Side-chain changes in a minibinder against a phosphoesterase

This site on a phosphoesterase poses a mixed chemical problem: hydrophobic side chains from a helix and nearby strands lie among acidic groups and a few lysines. A binder has to cover the nonpolar surface while leaving the charges either paired or open to water.

Target sequence: MIGIMSDSHDNLPAIREAVKFFNEAKVELVIHAGDMISPFAAKEIKNLNAEFRAVFGNNDGERDGLRHFFKGICYHNDFQELELHGKKIAVIHGTTEDIVTALVKSGNYDIVIRGHTHKLEVKQGKCMMINPGEICGYLSGKKTVVLLDPEDLSYEPIVL

Starting binder sequence: SQPAIIRYFFRKFAALQEKYPNDEDGLRRAAERLLGEVREPRARRALAIIVRAALRDIRRRAQ

A model of the two together, with the target as the first chain:
């Protein structure tokens, strides 16, 4: 089971709520698709029982700060690639839409996870594309995450 | 609130997992009853995902 979140900005109360939700769901991994922005998010994220992976977003200006504060939690990169339960997963913030499209069409991945648009969206296909929406709630007015079972590709969008 | 309702049912399911840590059939039957209590469709779907994952984990440990 995976928890998927993105675009939290520095809304620490919203991150705390997501951490509590994912811990109670007993997810094995949480993926953050970028625009975490504040290194202070690390003290909320460290309360996860799950493993954590994250990518940089276009608003993550304090890259060295994020890597410093997330030491022992994860190592932020522009792109993450992982395999879980026989599924190949790509993670990218998706600042450039054509790169997301190229990953989806590549034939290399079962799942592409992205953020950036703040829009909760799941596109089915040979490669499943997931945008979990935004944790911050600033653009849509909703704070959202996605629960995903990578074995059967079942998922549920959750409004926090 | 929706998240509080979902978390409530997740905690109830966690108690069932502790009661039936290696009993797939016992957990399945208890979880089906718990799912029947969830009225909100999104909460029921979220719990169903968790239940299926837990049942698969028991099956794998038995192999």
């Amino acid at each position: 089971m995976i928890g998927i979140m993105s675009d939290s900005h520095d809304n620490l109360p919203a991150i705390r709520e997501a951490v509590k939700f994912f811990n109670e769901a007993k997810v094995e991994l949480v993926i953050h698709a970028g625009d975490m922005i504040s290194p202070f998010a690390a003290k909320e994220i460290k309360n996860l029982n799950a493993e954590f992976r994250a990518v940089f977003g276009n608003n993550d200006g304090e890259r060295d700060g994020l890597r410093h504060f997330f030491k022992g939690i994860c190592y932020h990169n522009d792109f993450q690639e992982l395999e879980l339960h026989g599924k190949k997963i790509a993670v990218i913030h998706g600042t450039t839409e054509d790169i997301v499209t190229a990953l989806v069409k590549s034939g290399n991945y079962d799942i592409v996870i992205r953020g950036h648009t703040h829009k909760l969206e799941v596109k089915q296909g040979k490669c499943m594309m997931i945008n979990p929406g935004e944790i911050c709630g600033y653009l849509s007015g909703k704070k959202t995450v996605v629960l995903l079972d990578p074995e059967d590709l079942s998922y549920e969008p959750i409004v926090l | 609130s929706q998240p509080a309702i979902i978390r409530y049912f997740f905690r109830k399911f966690a108690a069932l997992q502790e009661k039936y840590p290696n009993d797939e059939d016992g957990l399945r039957r208890a979880a089906e009853r718990l799912l029947g209590e969830v009225r909100e469709p999104r909460a029921r779907r979220a719990l169903a995902i968790i239940v299926r994952a837990a049942l698969r984990d028991i099956r794998r440990r038995a192999q």

The 63-residue binder meets the site with helices 1 and 3. All structures and outcomes here are computed by a model, not measured. Each variant is compared with the parent, the best design up to that point, and its changes carry forward only if it ranks higher.

1. Q: How does changing alanine 46 to tryptophan, in binder helix 3, affect the ranking?
A: The variant ranks far lower than the parent. Ala46 only grazes target Leu147, Glu156 and Ile158, and with tryptophan the binder cannot be placed reliably. The indole ring probably needs more room than these strands leave.

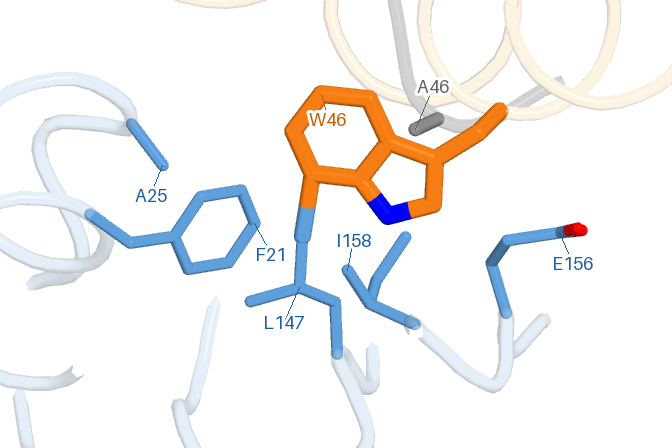
Alanine 46 (gray) to tryptophan (orange), with target Phe21, Ala25, Leu147, Glu156 and Ile158 in blue. Each close-up shows one of several predicted models, with close polar atoms joined by dashes; the discussion ignores those that don't recur across predictions.

2. Q: What follows from changing alanine 14 to valine in binder helix 1?
A: It scores below the parent. Ala14 brushes target Lys26, while the variant has no dependable binding geometry. So light a contact explains little, though branched valine generally suits a helix less well than alanine.

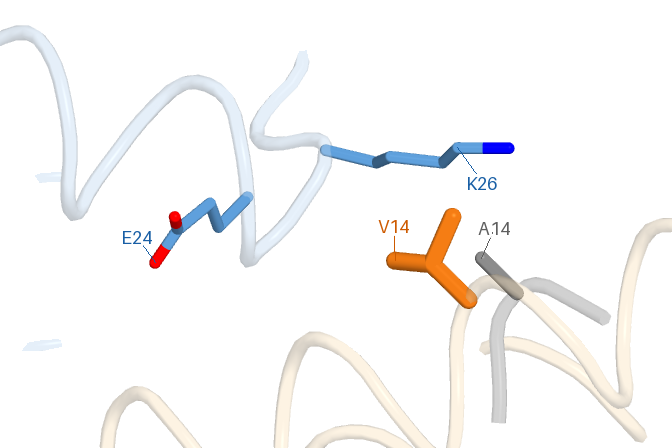
Alanine 14 to valine, with target Glu24 and Lys26.

3. Q: How does the binder fare with arginine 7 to proline and isoleucine 49 to valine?
A: It ranks far lower. In helix 1, Arg7 lies against target Lys20 and Phe21 and forms a salt bridge with Glu24; in helix 3, Ile49 covers target Met1, Tyr155 and Glu156. The variant's placement is uncertain. Proline removes a charge and may distort the helix, and valine offers less surface, but their effects cannot be separated.

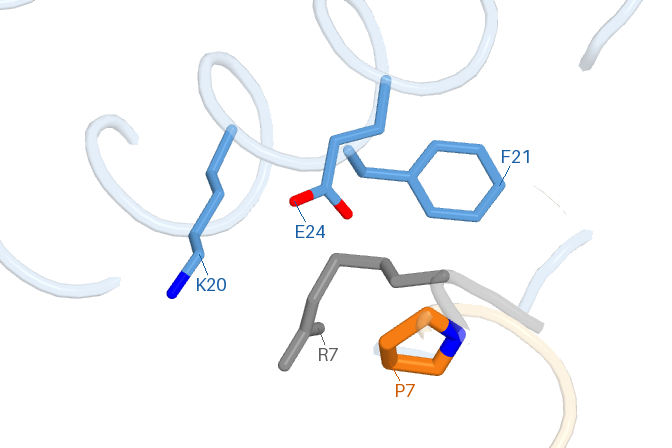
Arginine 7 to proline, overlaid on the parent's pose, with target Lys20, Phe21 and Glu24.

4. Q: What does proline 3 to alanine do at the start of binder helix 1?
A: This variant ranks far higher and becomes the parent. Ala3 keeps proline's contact with target Leu160 and adds a main-chain hydrogen bond to the backbone of Val159. Alanine has the amide hydrogen that proline lacks, which plausibly permits this pairing. Binder Gln2 also gains a hydrogen bond to that backbone, while target Glu156 gains a salt bridge from binder Arg42 and packing from Ala46.

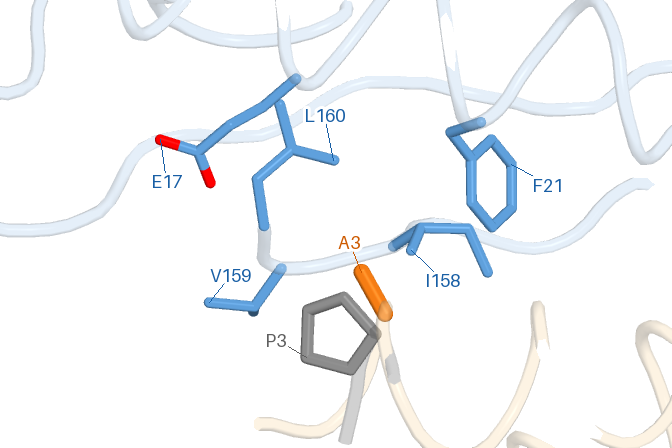
Proline 3 to alanine, with target Phe21, Ile158, Val159 and Leu160.

5. Q: Where does a binder with arginine 11 to histidine and arginine 56 to tyrosine rank?
A: Far lower than the parent. Arg11 in helix 1 pairs with target Glu24, and Arg56 in helix 3 with Asp149 and Glu151. No trustworthy complex emerges for the variant. Mostly neutral rings would be poor substitutes in those salt bridges, although either change could dominate.

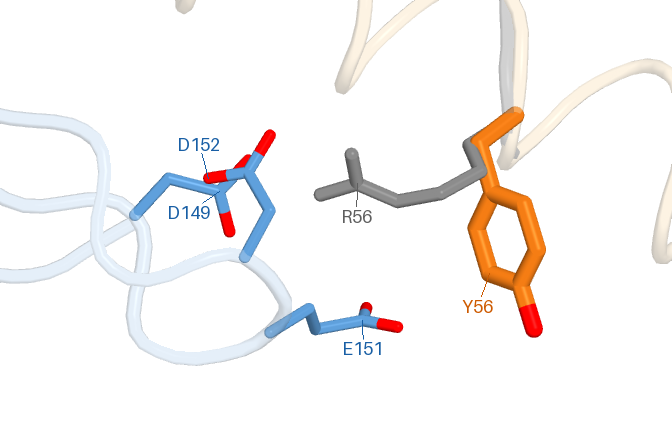
Arginine 56 to tyrosine, overlaid on the parent's pose, with target Asp149, Glu151 and Asp152.

6. Q: What happens on changing binder alanine 46 to leucine?
A: The variant scores far below the parent. Ala46 now rests against target Glu156, and leucine leaves the binding arrangement unresolved. As with tryptophan, crowding seems to outweigh any added hydrophobic surface.

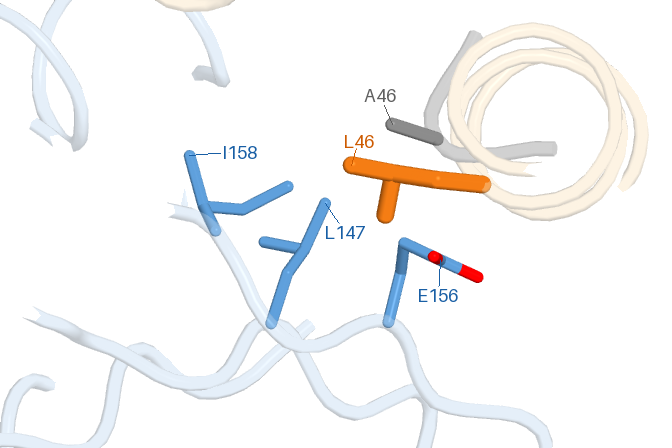
Alanine 46 to leucine, with target Leu147, Glu156 and Ile158.

7. Q: How does arginine 52 to serine, in binder helix 3, compare?
A: It ranks lower. Arg52 forms a salt bridge with target Asp152 and a hydrogen bond with Ser154, whereas serine hardly reaches Asp152. Binder Arg56 picks up a salt bridge to that aspartate, apparently without making up the loss.

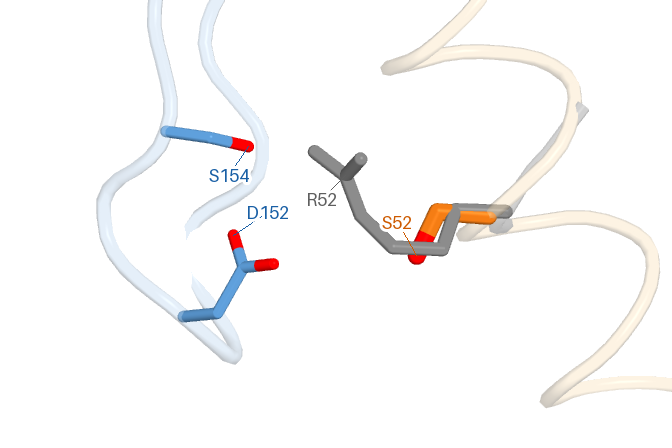
Arginine 52 to serine, with target Asp152 and Ser154.

8. Q: What is the effect of changing binder arginine 7 to serine?
A: The design scores below the parent. Serine hydrogen bonds to target Glu24 but gives up the salt bridge and the packing along Lys20, Phe21 and Glu24. Arginine's reach and charge appear to be worth its closeness to the positive Lys20.

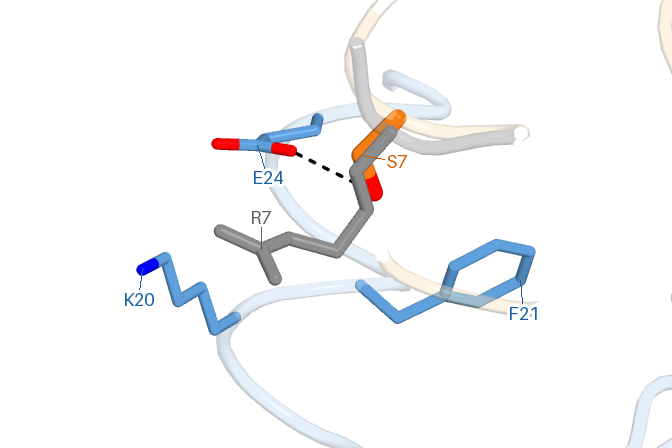
Arginine 7 to serine, with target Lys20, Phe21 and Glu24.

9. Q: What about arginine 42 to leucine with arginine 60 to lysine, both in binder helix 3?
A: Together they rank far lower. Lys60 preserves the salt bridge to target Glu151, but Leu42 loses the one to Glu156 and scarcely meets it. Binder Ala3 also loses its backbone bond to target Val159, and binder Ala46 and Ile50 their packing on Glu156 and Leu147, respectively. A nonpolar group beside a carboxylate is a plausible cause, though neither change is tested alone.

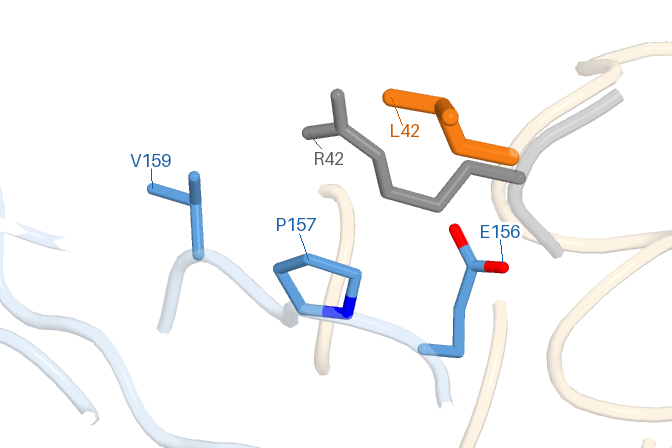
Arginine 42 to leucine, with target Glu156, Pro157 and Val159.

10. Q: How does the binder respond to arginine 7 to asparagine plus alanine 14 to tryptophan?
A: It scores far below the parent. Arg7's contacts with target Lys20, Phe21 and Glu24 disappear, as does Ala14's light touch on Lys26, and neither replacement finds a lasting partner. The binder shifts, and its Ile50 leaves target Ala25. Lost charge pairing and added bulk may both contribute.

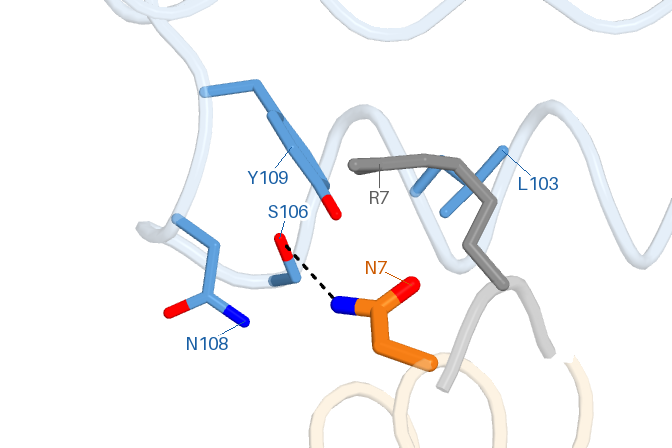
Arginine 7 to asparagine, with the parent overlaid on the variant's pose beside target Leu103, Ser106, Asn108 and Tyr109.

11. Q: Where does changing binder arginine 7 to aspartate leave the design?
A: It ranks far lower, with no reliable bound structure. A short, negative side chain replaces the partner of target Glu24, so it probably repels that glutamate and covers less of Phe21.

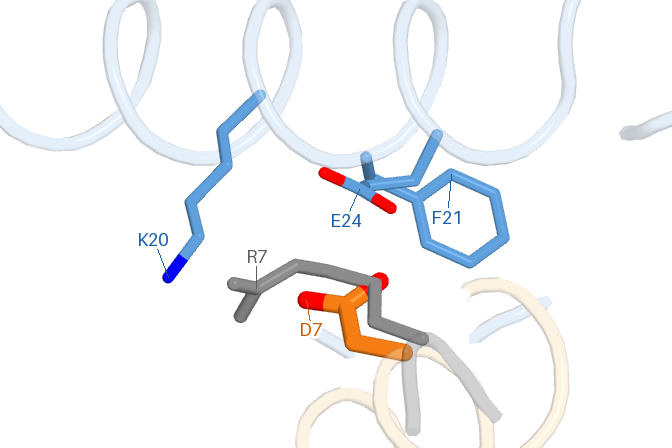
Arginine 7 to aspartate, with target Lys20, Phe21 and Glu24.

12. Q: What comes of changing binder alanine 46 to asparagine?
A: This variant scores far below the parent. Alanine fits against target Glu156, but the model cannot settle on a placement with asparagine. Aromatic, aliphatic and polar replacements all fare poorly, suggesting that size is the main constraint.

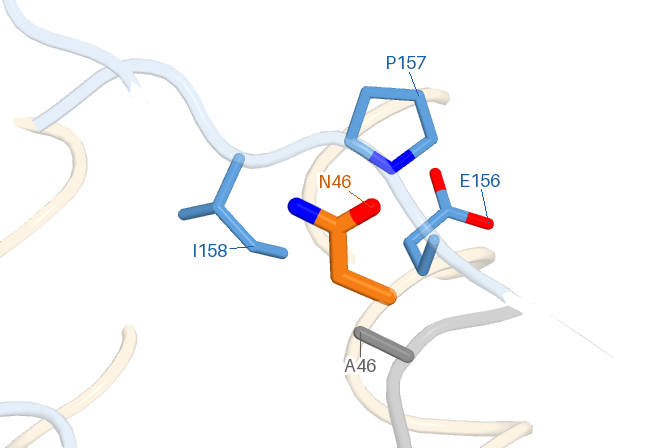
Alanine 46 to asparagine, with target Glu156, Pro157 and Ile158.

13. Q: How does alanine 53 to glutamate, in binder helix 3, score?
A: Far below the parent. Ala53 sits against target Met1, and the variant's interface is uncertain. Glutamate would bring negative charge toward target Asp149 and its acidic neighbors, making repulsion a likely explanation.

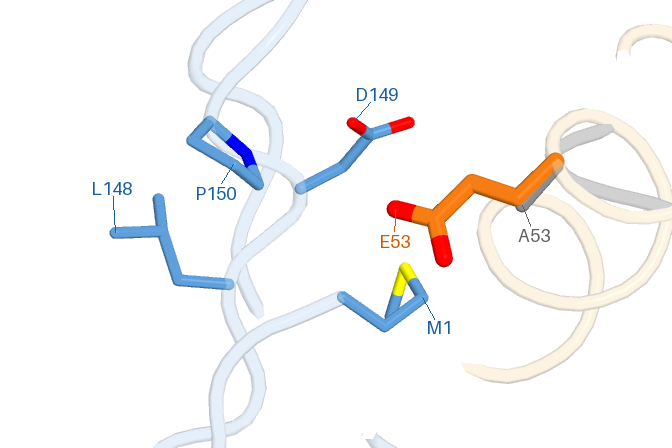
Alanine 53 to glutamate, overlaid on the parent's pose, with target Met1, Leu148, Asp149 and Pro150.

14. Q: What does changing binder alanine 3 to arginine do?
A: The design ranks far lower. Ala3 bonds to the backbone of target Val159 and touches Leu160; with arginine, no convincing complex is predicted. Arginine also has an amide hydrogen, so the trouble presumably lies in its bulk or charge.

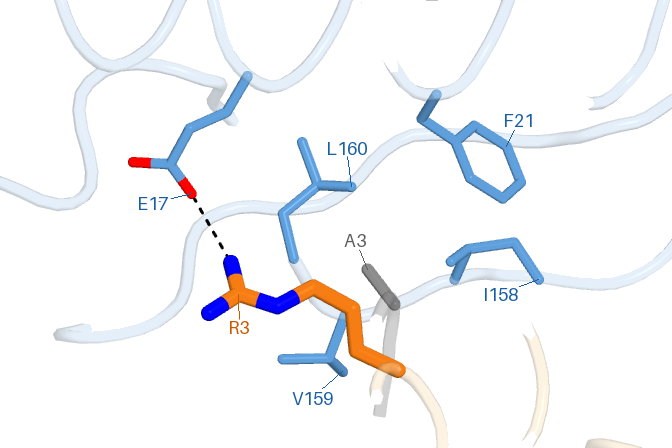
Alanine 3 to arginine, with target Glu17, Phe21, Val159 and Leu160.

15. Q: How does arginine 45 to histidine fare in binder helix 3?
A: It ranks about level with the parent, so Arg45 stays. Packing and a salt bridge with target Glu156 give way to a hydrogen bond with the same residue. A polar contact may be enough here.

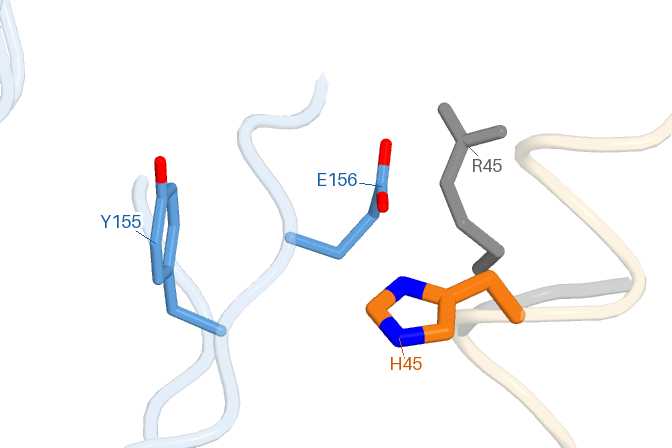
Arginine 45 to histidine, with target Tyr155 and Glu156.

16. Q: What results from changing binder arginine 42 to serine?
A: The variant scores above the parent and replaces it. Serine trades arginine's packing and salt bridge at target Glu156 for a hydrogen bond, which leucine's side chain cannot make. With binder Arg45 already pairing with that glutamate, a compact donor may fit better than another long cation.

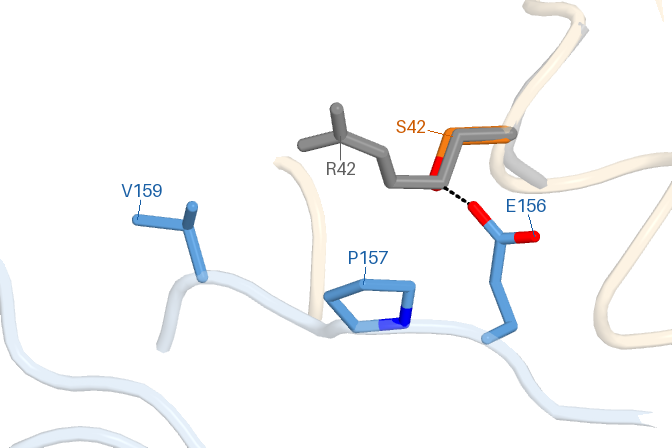
Arginine 42 to serine, with target Glu156, Pro157 and Val159.

17. Q: Where does lysine 12 to arginine, in binder helix 1, rank?
A: About the same as the parent, which keeps Lys12. Neither side chain engages the target consistently, and the charge is unchanged.

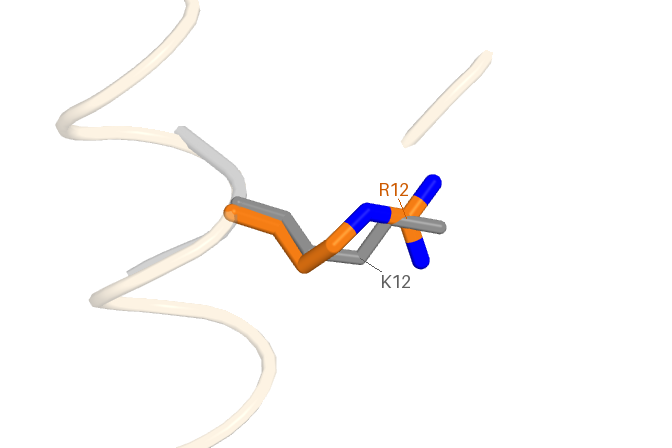
Lysine 12 to arginine, with no target residue near enough to draw.

18. Q: How does the binder score with isoleucine 6 to alanine and alanine 53 to lysine?
A: It scores above the parent, and both changes carry forward. Ile6 lies against target Phe21 and Ile158, whereas Ala6 only skims Phe21. Lys53 keeps the contact with target Met1. Binder Gln2 gains backbone pairing and packing with target Val159, and binder Ser42 settles against Glu156. Binder Arg7 is no longer close to the charge of target Lys20, though binder Arg52 loses its bonds to Asp152 and Ser154. Alanine may let helix 1 seat differently, and lysine may suit the acidic surroundings where glutamate does not, but neither can be credited alone.

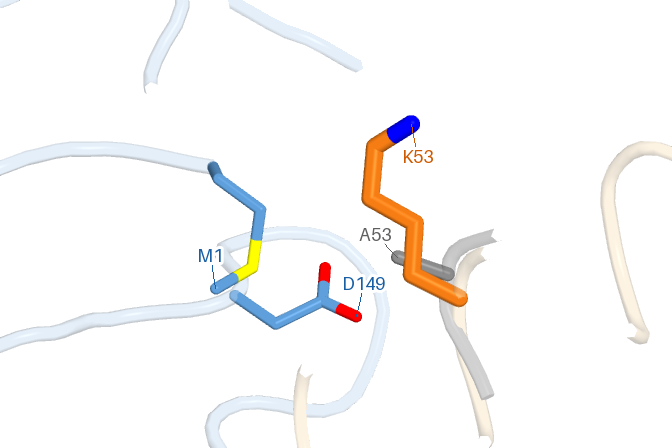
Alanine 53 to lysine, with target Met1 and Asp149.

The best design overall is variant 18, which ranks far higher than the start and has a confidently predicted interface. It combines proline 3 to alanine, isoleucine 6 to alanine, arginine 42 to serine and alanine 53 to lysine.

Final binder sequence: SQAAIARYFFRKFAALQEKYPNDEDGLRRAAERLLGEVREPSARRALAIIVRKALRDIRRRAQ

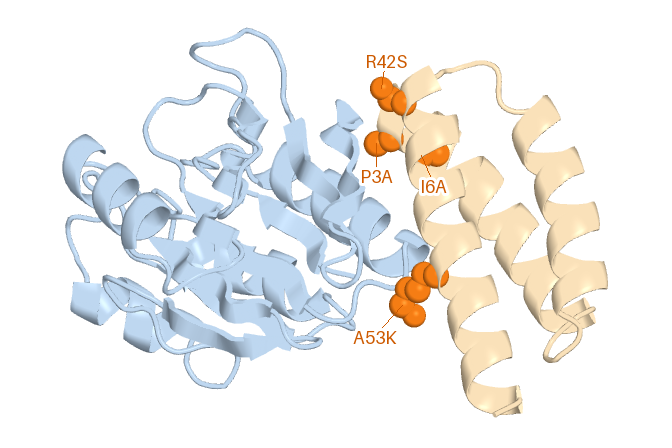
The final complex, with the target pale blue, the binder pale orange and the side chains that differ from the start as orange spheres.

On binder helix 1, the predictions favor Gln2 and a small Ala3 pairing with the backbone of target Val159. Binder Phe10 covers target Phe21 and Ala25, although no variant tests it, and binder Arg7 and Arg11 pair with Glu24. The case for a long, positive side chain is clearest at position 7.

On helix 3, they favor alanine at 46, with a small hydrogen-bond donor at 42 and arginine or histidine at 45 facing target Glu156. Binder Ile49 and Ile50 supply nonpolar packing, while Arg56 and Arg60 meet the target's acidic patch around Glu151. Lysine at 53 is favored together with alanine at 6, and arginine ranks higher than serine at 52, although its bonds are absent from the final interface.

The predictions argue against proline or arginine at binder position 3, short or acidic residues at 7, valine at 14, larger side chains at 46, negative charge at 53 and, less certainly, a nonpolar residue at 42.